# Reading a nanobody interface with regulator of microtubule dynamics protein 1

The target is regulator of microtubule dynamics protein 1 from Apinae, possibly a single domain of it: MLQRAMELNPKEPTLMYMLGTWCYQVADLTWYQRKIASVIFGEPPSSSFEEALKYFETAEEIDPNFYSQNLLMLGKTYLKLNQKELATKYLKMALEYPAKNEDDRDAKQEAHKLLKKF

The starting binder is a nanobody (VHH): DVQLVESGGGLVQPGGSLRLSCVASGFTFSSYFMGWVRQAPGKGLEWVSYIRFPQLISYADSVEGRFAISRDNAKNTLYLQMNRLKPEDTAVYYCAKEYELILALGGADVSIAGQGTQVTVSS

Modelled complex:
């Protein structure tokens, strides 16, 4: 599924962000959420924070600073991978991103919240 | 409880234009990427376009320059202006929410909530 999406649209930064978000959300499922999904869908979806990171990094590489939510997700994914220095870097970039829309304001707020936990 | 209702399709000659509409309900429309996917006869789903904001739009290479996506968040409506239509554009066009776009791009069997709207480009 995700490999085919890469093959069809390999250089689109927003597509990479959406794929990364899907990977992140699946990786973040708890044990009981996976069990519920398995009952409903037969086989639970699976991914990893490492896979999510690859997509978010690819998006940033294609078009640096294209989307504040991608910066936020880089920070959050590095936190999940216990890489605090890189997480701090990207969370600060999301916090300092000029807010022009609802997504930018949401990213700024979440980045601020996460940085306070350090 | 998500509902997506597509309309505006039809039969048109090559070079013609059509404007598709999709009325959404059951979710906060303004919070999501929205887009169009299409399915030609005997083929899988193909991504066409998506939009978050006017500054965050993308098109498949096959339609760039000919199609224009837009949205009216006050009316919960997504639009696709299709110009310079070609026989290759013949397909059922479906409105898709962010998650459905990801699944369709990955080739997954997705449950498409809407019935789609048929676009036929023929001489």
């Amino acid at each position: 599924m995700l490999q085919r999406a890469m093959e069809l649209n390999p250089k689109e930064p927003t597509l990479m962000y959406m794929l990364g978000t899907w990977c992140y959300q699946v990786a973040d499922l708890t044990w009981y959420q996976r069990k519920i999904a398995s009952v409903i869908f037969g086989e639970p979806p699976s991914s990893s924070f490492e896979e999510a990171l690859k997509y978010f990094e690819t998006a940033e590489e294609i078009d640096p600073n294209f989307y504040s939510q991608n910066l936020l997700m880089l920070g959050k994914t590095y936190l999940k991978l216990n890489q605090k220095e890189l997480a701090t870097k990207y969370l600060k970039m999301a916090l300092e991103y000029p807010a022009k829309n609802e997504d930018d304001r949401d990213a700024k707020q979440e980045a601020h919240k996460l940085l306070k936990k350090f | 409880d998500v509902q997506l209702v597509e309309s505006g399709g039809g039969l048109v000659q090559p070079g013609g234009s059509l404007r598709l509409s999709c009325v959404a309900s059951g979710f906060t429309f303004s919070s999501y990427f929205m887009g169009w996917v299409r399915q030609a006869p005997g083929k899988g789903l193909e991504w066409v376009s998506y939009i978050r904001f006017p500054q965050l739009i993308s098109y498949a290479d096959s339609v760039e320059g000919r199609f224009a996506i837009s949205r009216d968040n006050a009316k919960n409506t997504l639009y696709l202006q299709m110009n310079r239509l070609k026989p290759e554009d013949t397909a059922v066009y479906y409105c898709a929410k962010e998650y459905e776009l990801i699944l369709a791009l990955g080739g997954a069997d997705v449950s498409i909530a809407g019935q789609g709207t048929q676009v036929t480009v023929s001489s």

The target site is largely helical. It offers hydrophobic side chains such as Leu15, Met18 and Trp22 near polar Thr14, while loops supply Asn9, Tyr67 and the acidic Glu12 and Asp103.

Residues are numbered sequentially along each chain, without an antibody scheme, and every replacement is in the nanobody. All structures and changes in binding described here are computed predictions, not measurements. Each mutant is built on and compared with the current lead, initially the starting design.

## Ser58Lys and Glu98Ile

Ser58 hydrogen-bonds to target Glu12, and Glu98 only grazes target Met18. What happens with lysine and isoleucine in their places?

Result: The mutant scores below the starting design and is set aside. It cannot be placed reliably on the target, so neither replacement can be singled out.

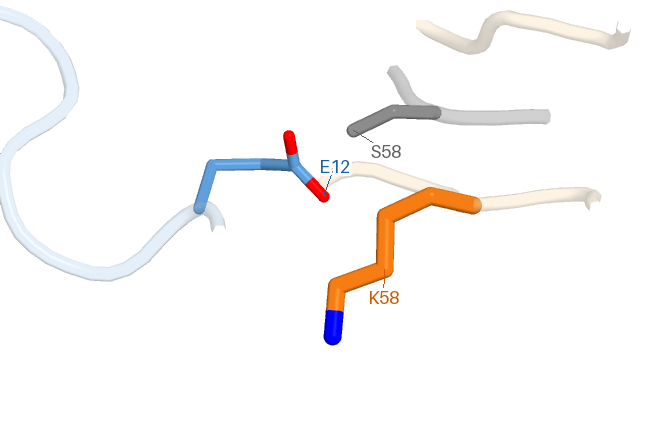
Ser58Lys beside target Glu12, with the old side chain gray, the new one orange and target residues blue. Each close-up shows one of several predicted models, with close polar atoms joined by dashes; a bond that most other predictions lack is treated as absent in the text.

## Leu105Met and Gly106Val

Leu105 rests against target Ala5 and Leu15, while Gly106 skims Met1, Arg4 and Ala5. How do a flexible methionine and a branched valine fare?

Result: The pair outperforms the start in silico and becomes the current lead. Met105 contacts target Glu12 and Leu15, and its backbone hydrogen-bonds to Asn9. Val106 meets target Met1, Ala5 and Leu19. The added packing may outweigh contacts lost by binder Phe33, Trp47 and Tyr50, though neither replacement can be credited alone.

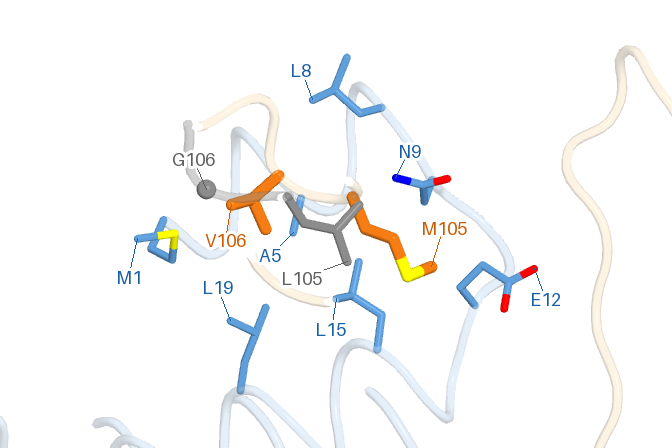
Leu105Met and Gly106Val with target Met1, Ala5, Asn9, Glu12, Leu15 and Leu19.

## Glu98Leu

Glu98 makes only glancing contact with target Met18. How does leucine compare beside this hydrophobic neighbor?

Result: This mutant is expected to be a weaker binder and is dropped. Leu98 does pack against target Met18, and binder Ile102 reaches target Leu15, so the contacts leave the decline unexplained.

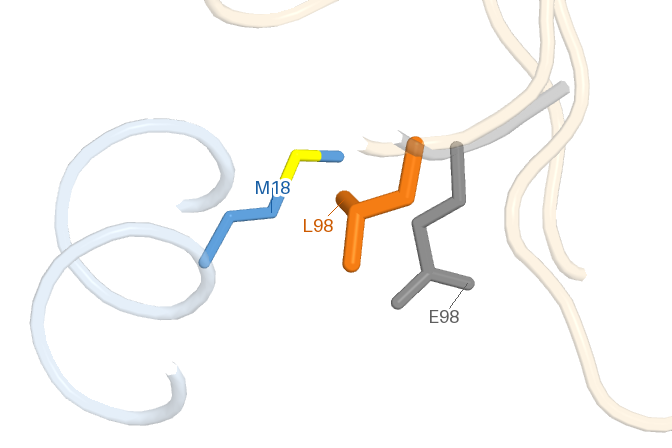
Glu98Leu beside target Met18.

## Tyr50His

Tyr50 lies against target Glu12 and Thr14 and hydrogen-bonds to both. What does a smaller polar ring do?

Result: The mutant scores about level with the current lead, which stays. His50 touches target Thr14 but makes neither hydrogen bond. New contacts, from binder Phe33 to target Tyr17 and binder Leu56 to target Phe66, may compensate.

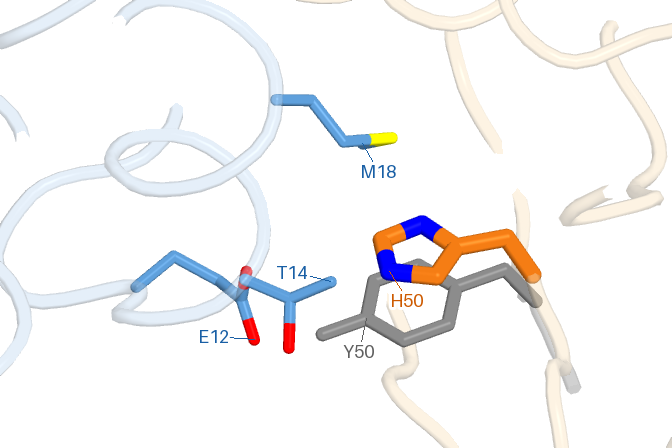
Tyr50His with target Glu12, Thr14 and Met18.

## Arg52Asn

Arg52 forms a salt bridge with target Asp103. What follows from a shorter, neutral amide?

Result: The mutant underperforms in silico, so arginine remains. Asn52 hydrogen-bonds to target Tyr67 and Asp103, and packing increases elsewhere, but these gains apparently fall short of replacing the charge pair.

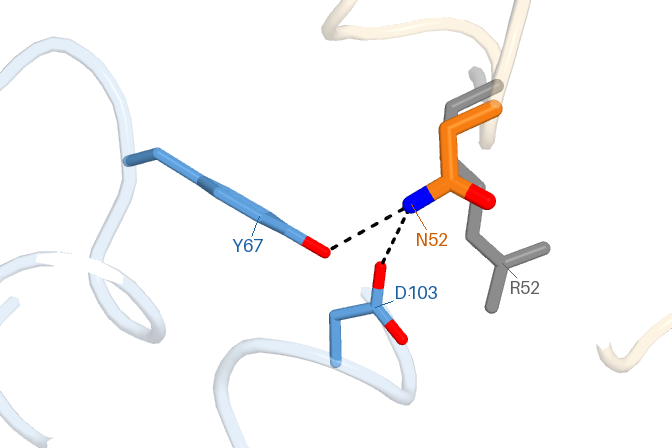
Arg52Asn with target Tyr67 and Asp103.

## Phe33Tyr

Phe33 sits against target Thr14, Met18 and Tyr67. Does adding a hydroxyl to its ring matter?

Result: Tyrosine scores below phenylalanine and is not kept. It retains packing with target Thr14 and Met18, while its Tyr67 contact becomes a hydrogen bond. That bond may not repay the cost of taking the hydroxyl out of water.

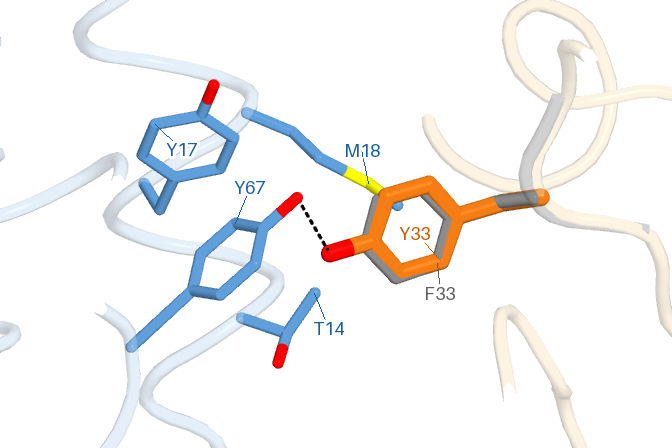
Phe33Tyr among target Thr14, Tyr17, Met18 and Tyr67.

## Tyr50Glu and Met105Thr

Tyr50 hydrogen-bonds to target Glu12 and Thr14, and Met105 contacts target Asn9, Glu12 and Leu15. How do glutamate and threonine perform together?

Result: The mutant scores far below the current lead and is discarded. No dependable bound arrangement emerges. Repulsion from target Glu12 and reduced packing by the shorter threonine are both plausible, but this pair cannot separate them.

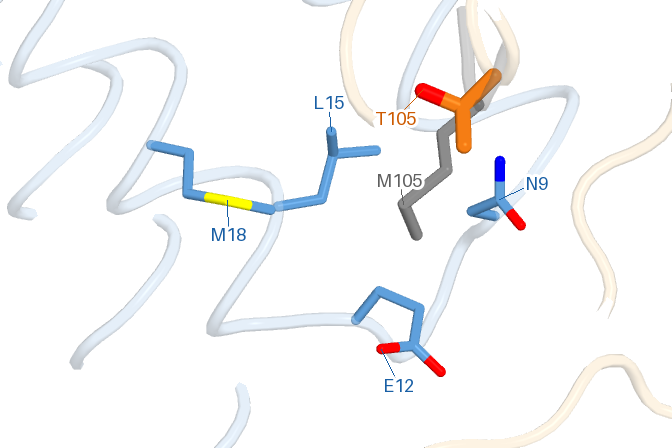
Met105Thr laid onto the earlier design's pose, with target Asn9, Glu12, Leu15 and Met18.

## Ile102Val

Ile102 nestles against target Met18 and Leu19. What is the effect of removing one carbon?

Result: Predicted binding is essentially unchanged, and isoleucine stays. Val102 keeps both contacts and also touches target Trp22, suggesting some tolerance in hydrophobic side-chain size.

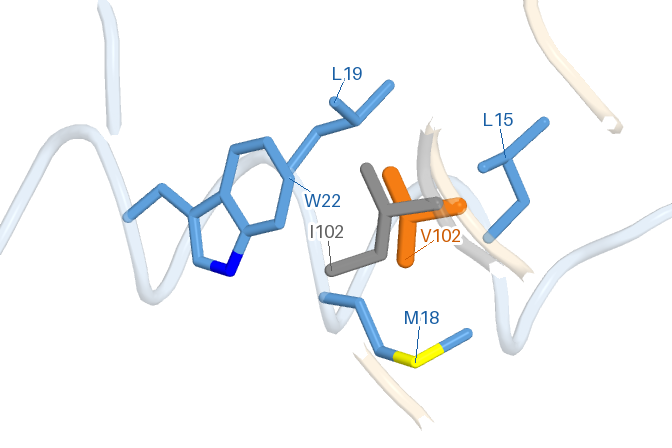
Ile102Val with target Leu15, Met18, Leu19 and Trp22.

## Tyr50Gln

Tyr50 offers target Glu12 and Thr14 both packing and hydrogen bonds. How does a flexible amide compare?

Result: A much weaker binder is expected, so the current lead stands. The mutant's position on the target is uncertain, but the capacity to hydrogen-bond seems insufficient by itself here.

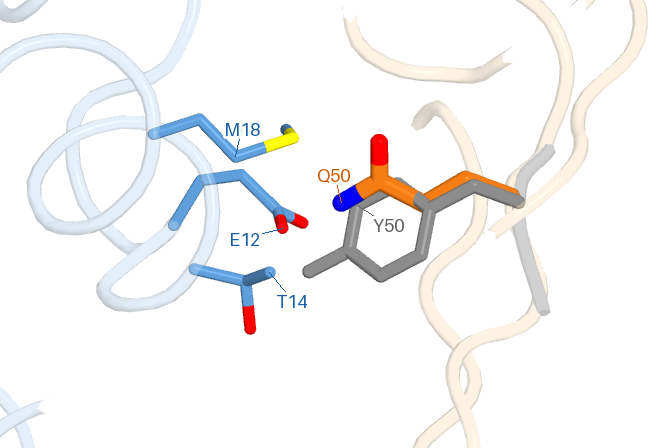
Tyr50Gln laid onto the earlier design's pose, with target Glu12, Thr14 and Met18.

## Phe53Asn

Phe53 leans on Asn101 and Asp103 of the target. What happens when a small amide takes the ring's place?

Result: The mutant scores above the current lead and takes over. Asn53 hydrogen-bonds to target Asp103, while binder Phe33 and Glu98 gain packing with target Tyr17 and Met18, respectively. This polar patch probably suits an amide better than a hydrophobic ring.

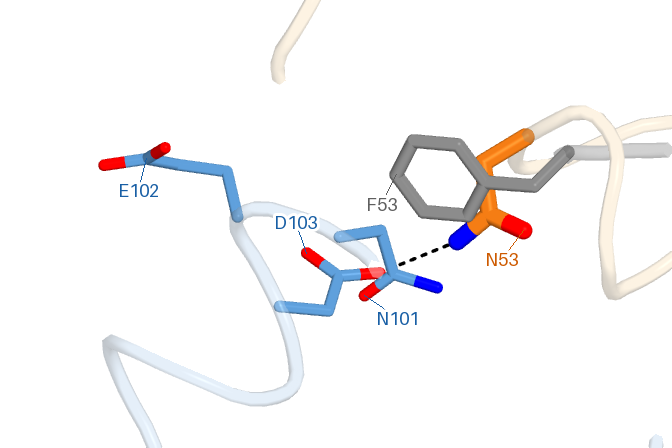
Phe53Asn with target Asn101, Glu102 and Asp103.

## Tyr50Phe and Arg52Asn

Tyr50 hydrogen-bonds to target Glu12 and Thr14, and Arg52 pairs with target Asp103. What comes of removing both the hydroxyl and the positive charge?

Result: The mutant underperforms by a wide margin in silico and is dropped. Its contacts cannot be assigned reliably. Arg52Asn alone is unfavorable in an earlier lead, and losing the hydroxyl may add to that, but Tyr50Phe is not tested separately.

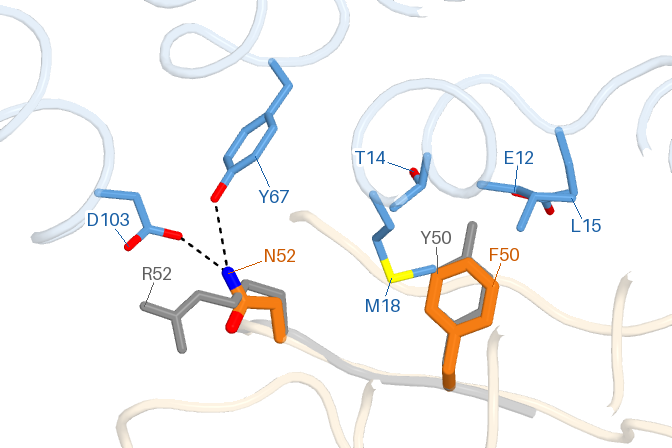
Tyr50Phe and Arg52Asn with target Glu12, Thr14, Tyr67 and Asp103.

## Ile102Leu and Val106Leu

Ile102 contacts target Met18 and Leu19. Val106 touches target Met1 and Ala5, with a backbone hydrogen bond to Arg4. How does leucine fare at both positions?

Result: The two designs score about alike, and the current lead is retained. Leu102 keeps only target Leu19, while Leu106 spans target Met1, Ala5, Leu15 and Leu19 without the Arg4 bond. Gains and losses, here and elsewhere in the interface, may cancel.

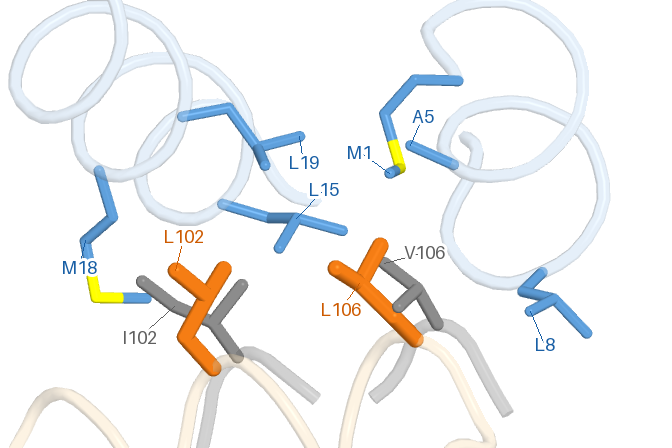
Ile102Leu and Val106Leu with target Met1, Ala5, Leu15, Met18 and Leu19.

## Tyr50Glu

Tyr50 still hydrogen-bonds to target Glu12 and Thr14. What does glutamate do as the sole replacement?

Result: This mutant scores far below the current lead and is rejected. Glu50 touches target Thr14 but loses both hydrogen bonds and brings its negative charge close to target Glu12. Repulsion is a likely contributor.

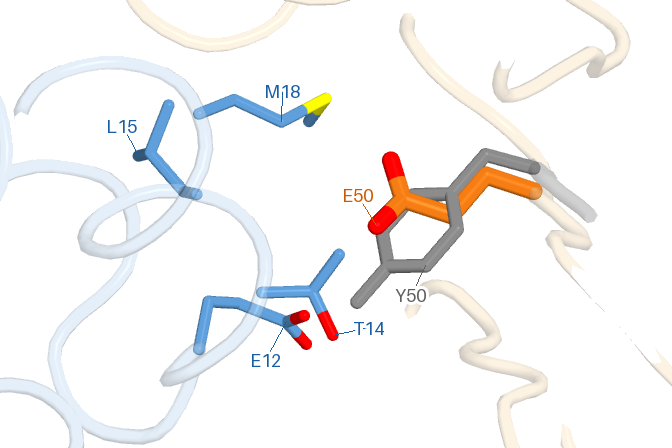
Tyr50Glu with target Glu12, Thr14, Leu15 and Met18.

## Tyr50Lys

Tyr50 presents a neutral ring to target Glu12 and Thr14. What about a flexible chain ending in a positive charge?

Result: The mutant is expected to be a stronger binder and becomes the current lead. Lys50 forms a salt bridge with target Glu12, hydrogen-bonds to Thr14 and packs against Thr14 and Met18. Charge pairing probably explains its advantage over the polar rings, whereas glutamine offers neither a ring nor a charge.

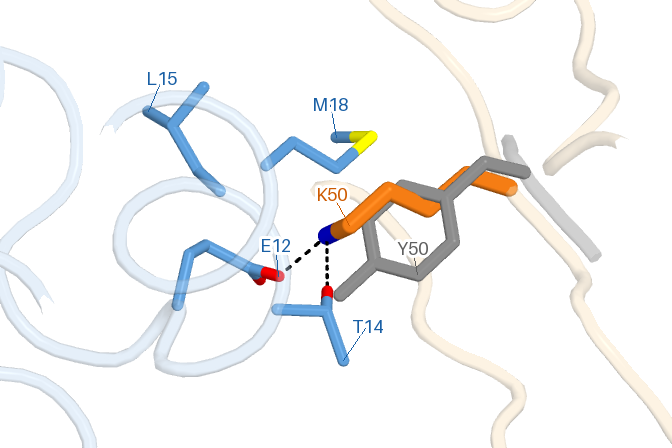
Tyr50Lys with target Glu12, Thr14, Leu15 and Met18.

## Ser58Gly

Ser58 hydrogen-bonds to target Glu12, now also engaged by binder Lys50. What happens without the serine side chain?

Result: Glycine underperforms heavily in silico, so serine stays. Gly58 scarcely reaches target Glu12. The missing hydrogen bond, perhaps with added backbone flexibility, is the likely cost.

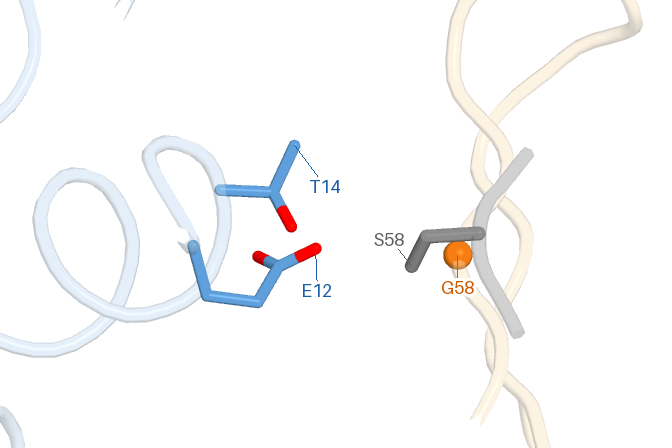
Ser58Gly with target Glu12 and Thr14.

## Asp109Glu

Asp109 has no consistent contact with the target. Does lengthening this acid change anything?

Result: The mutant scores on a par with the current lead and is not adopted. Glu109 also finds no steady partner, which probably explains the similarity.

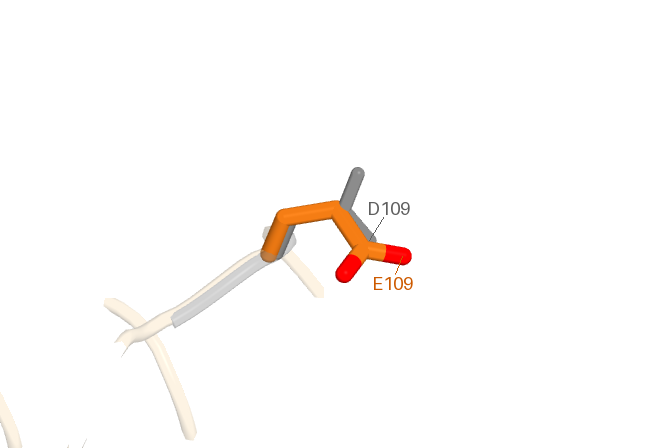
Asp109Glu, with no target residue close enough to be drawn.

## The resulting nanobody

The best design overall carries Tyr50Lys, Phe53Asn, Leu105Met and Gly106Val. It scores far above the start, and its interface is predicted with confidence.

Its sequence is: DVQLVESGGGLVQPGGSLRLSCVASGFTFSSYFMGWVRQAPGKGLEWVSKIRNPQLISYADSVEGRFAISRDNAKNTLYLQMNRLKPEDTAVYYCAKEYELILAMVGADVSIAGQGTQVTVSS

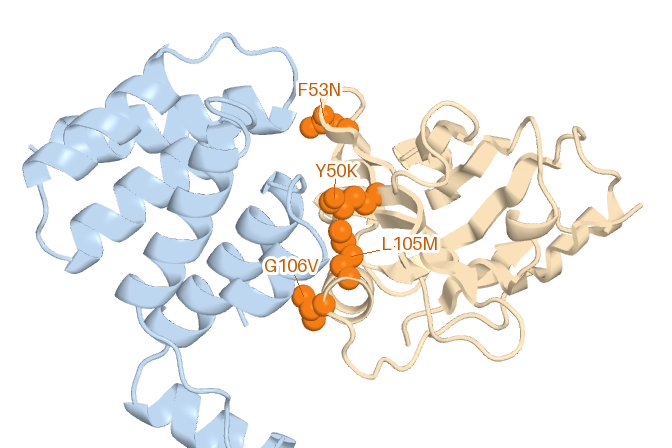
The whole final complex, with the target pale blue, the binder pale orange and side chains that differ from the start as orange spheres.

## What this target wants from a binder

The predictions favor giving each of two target acids a positive partner and a small hydrogen-bonding one. Binder Lys50 and Ser58 serve target Glu12, while binder Arg52 and Asn53 serve target Asp103.

They also favor hydrophobic cover on the helical surface. Binder Phe33 meets target Thr14, Tyr17 and Met18, and binder Ile102 meets target Leu15, Met18 and Leu19. Binder Met105 and Val106, favored as a pair, extend that cover to target Met1, Ala5 and Asn9. Positions 102 and 106 appear to accept similar aliphatic side chains.

In the binder, the predictions argue against glutamate or glutamine at 50, asparagine at 52, glycine at 58, tyrosine at 33 and leucine at 98. Several of these create new contacts, so an added contact alone is a poor guide to predicted affinity.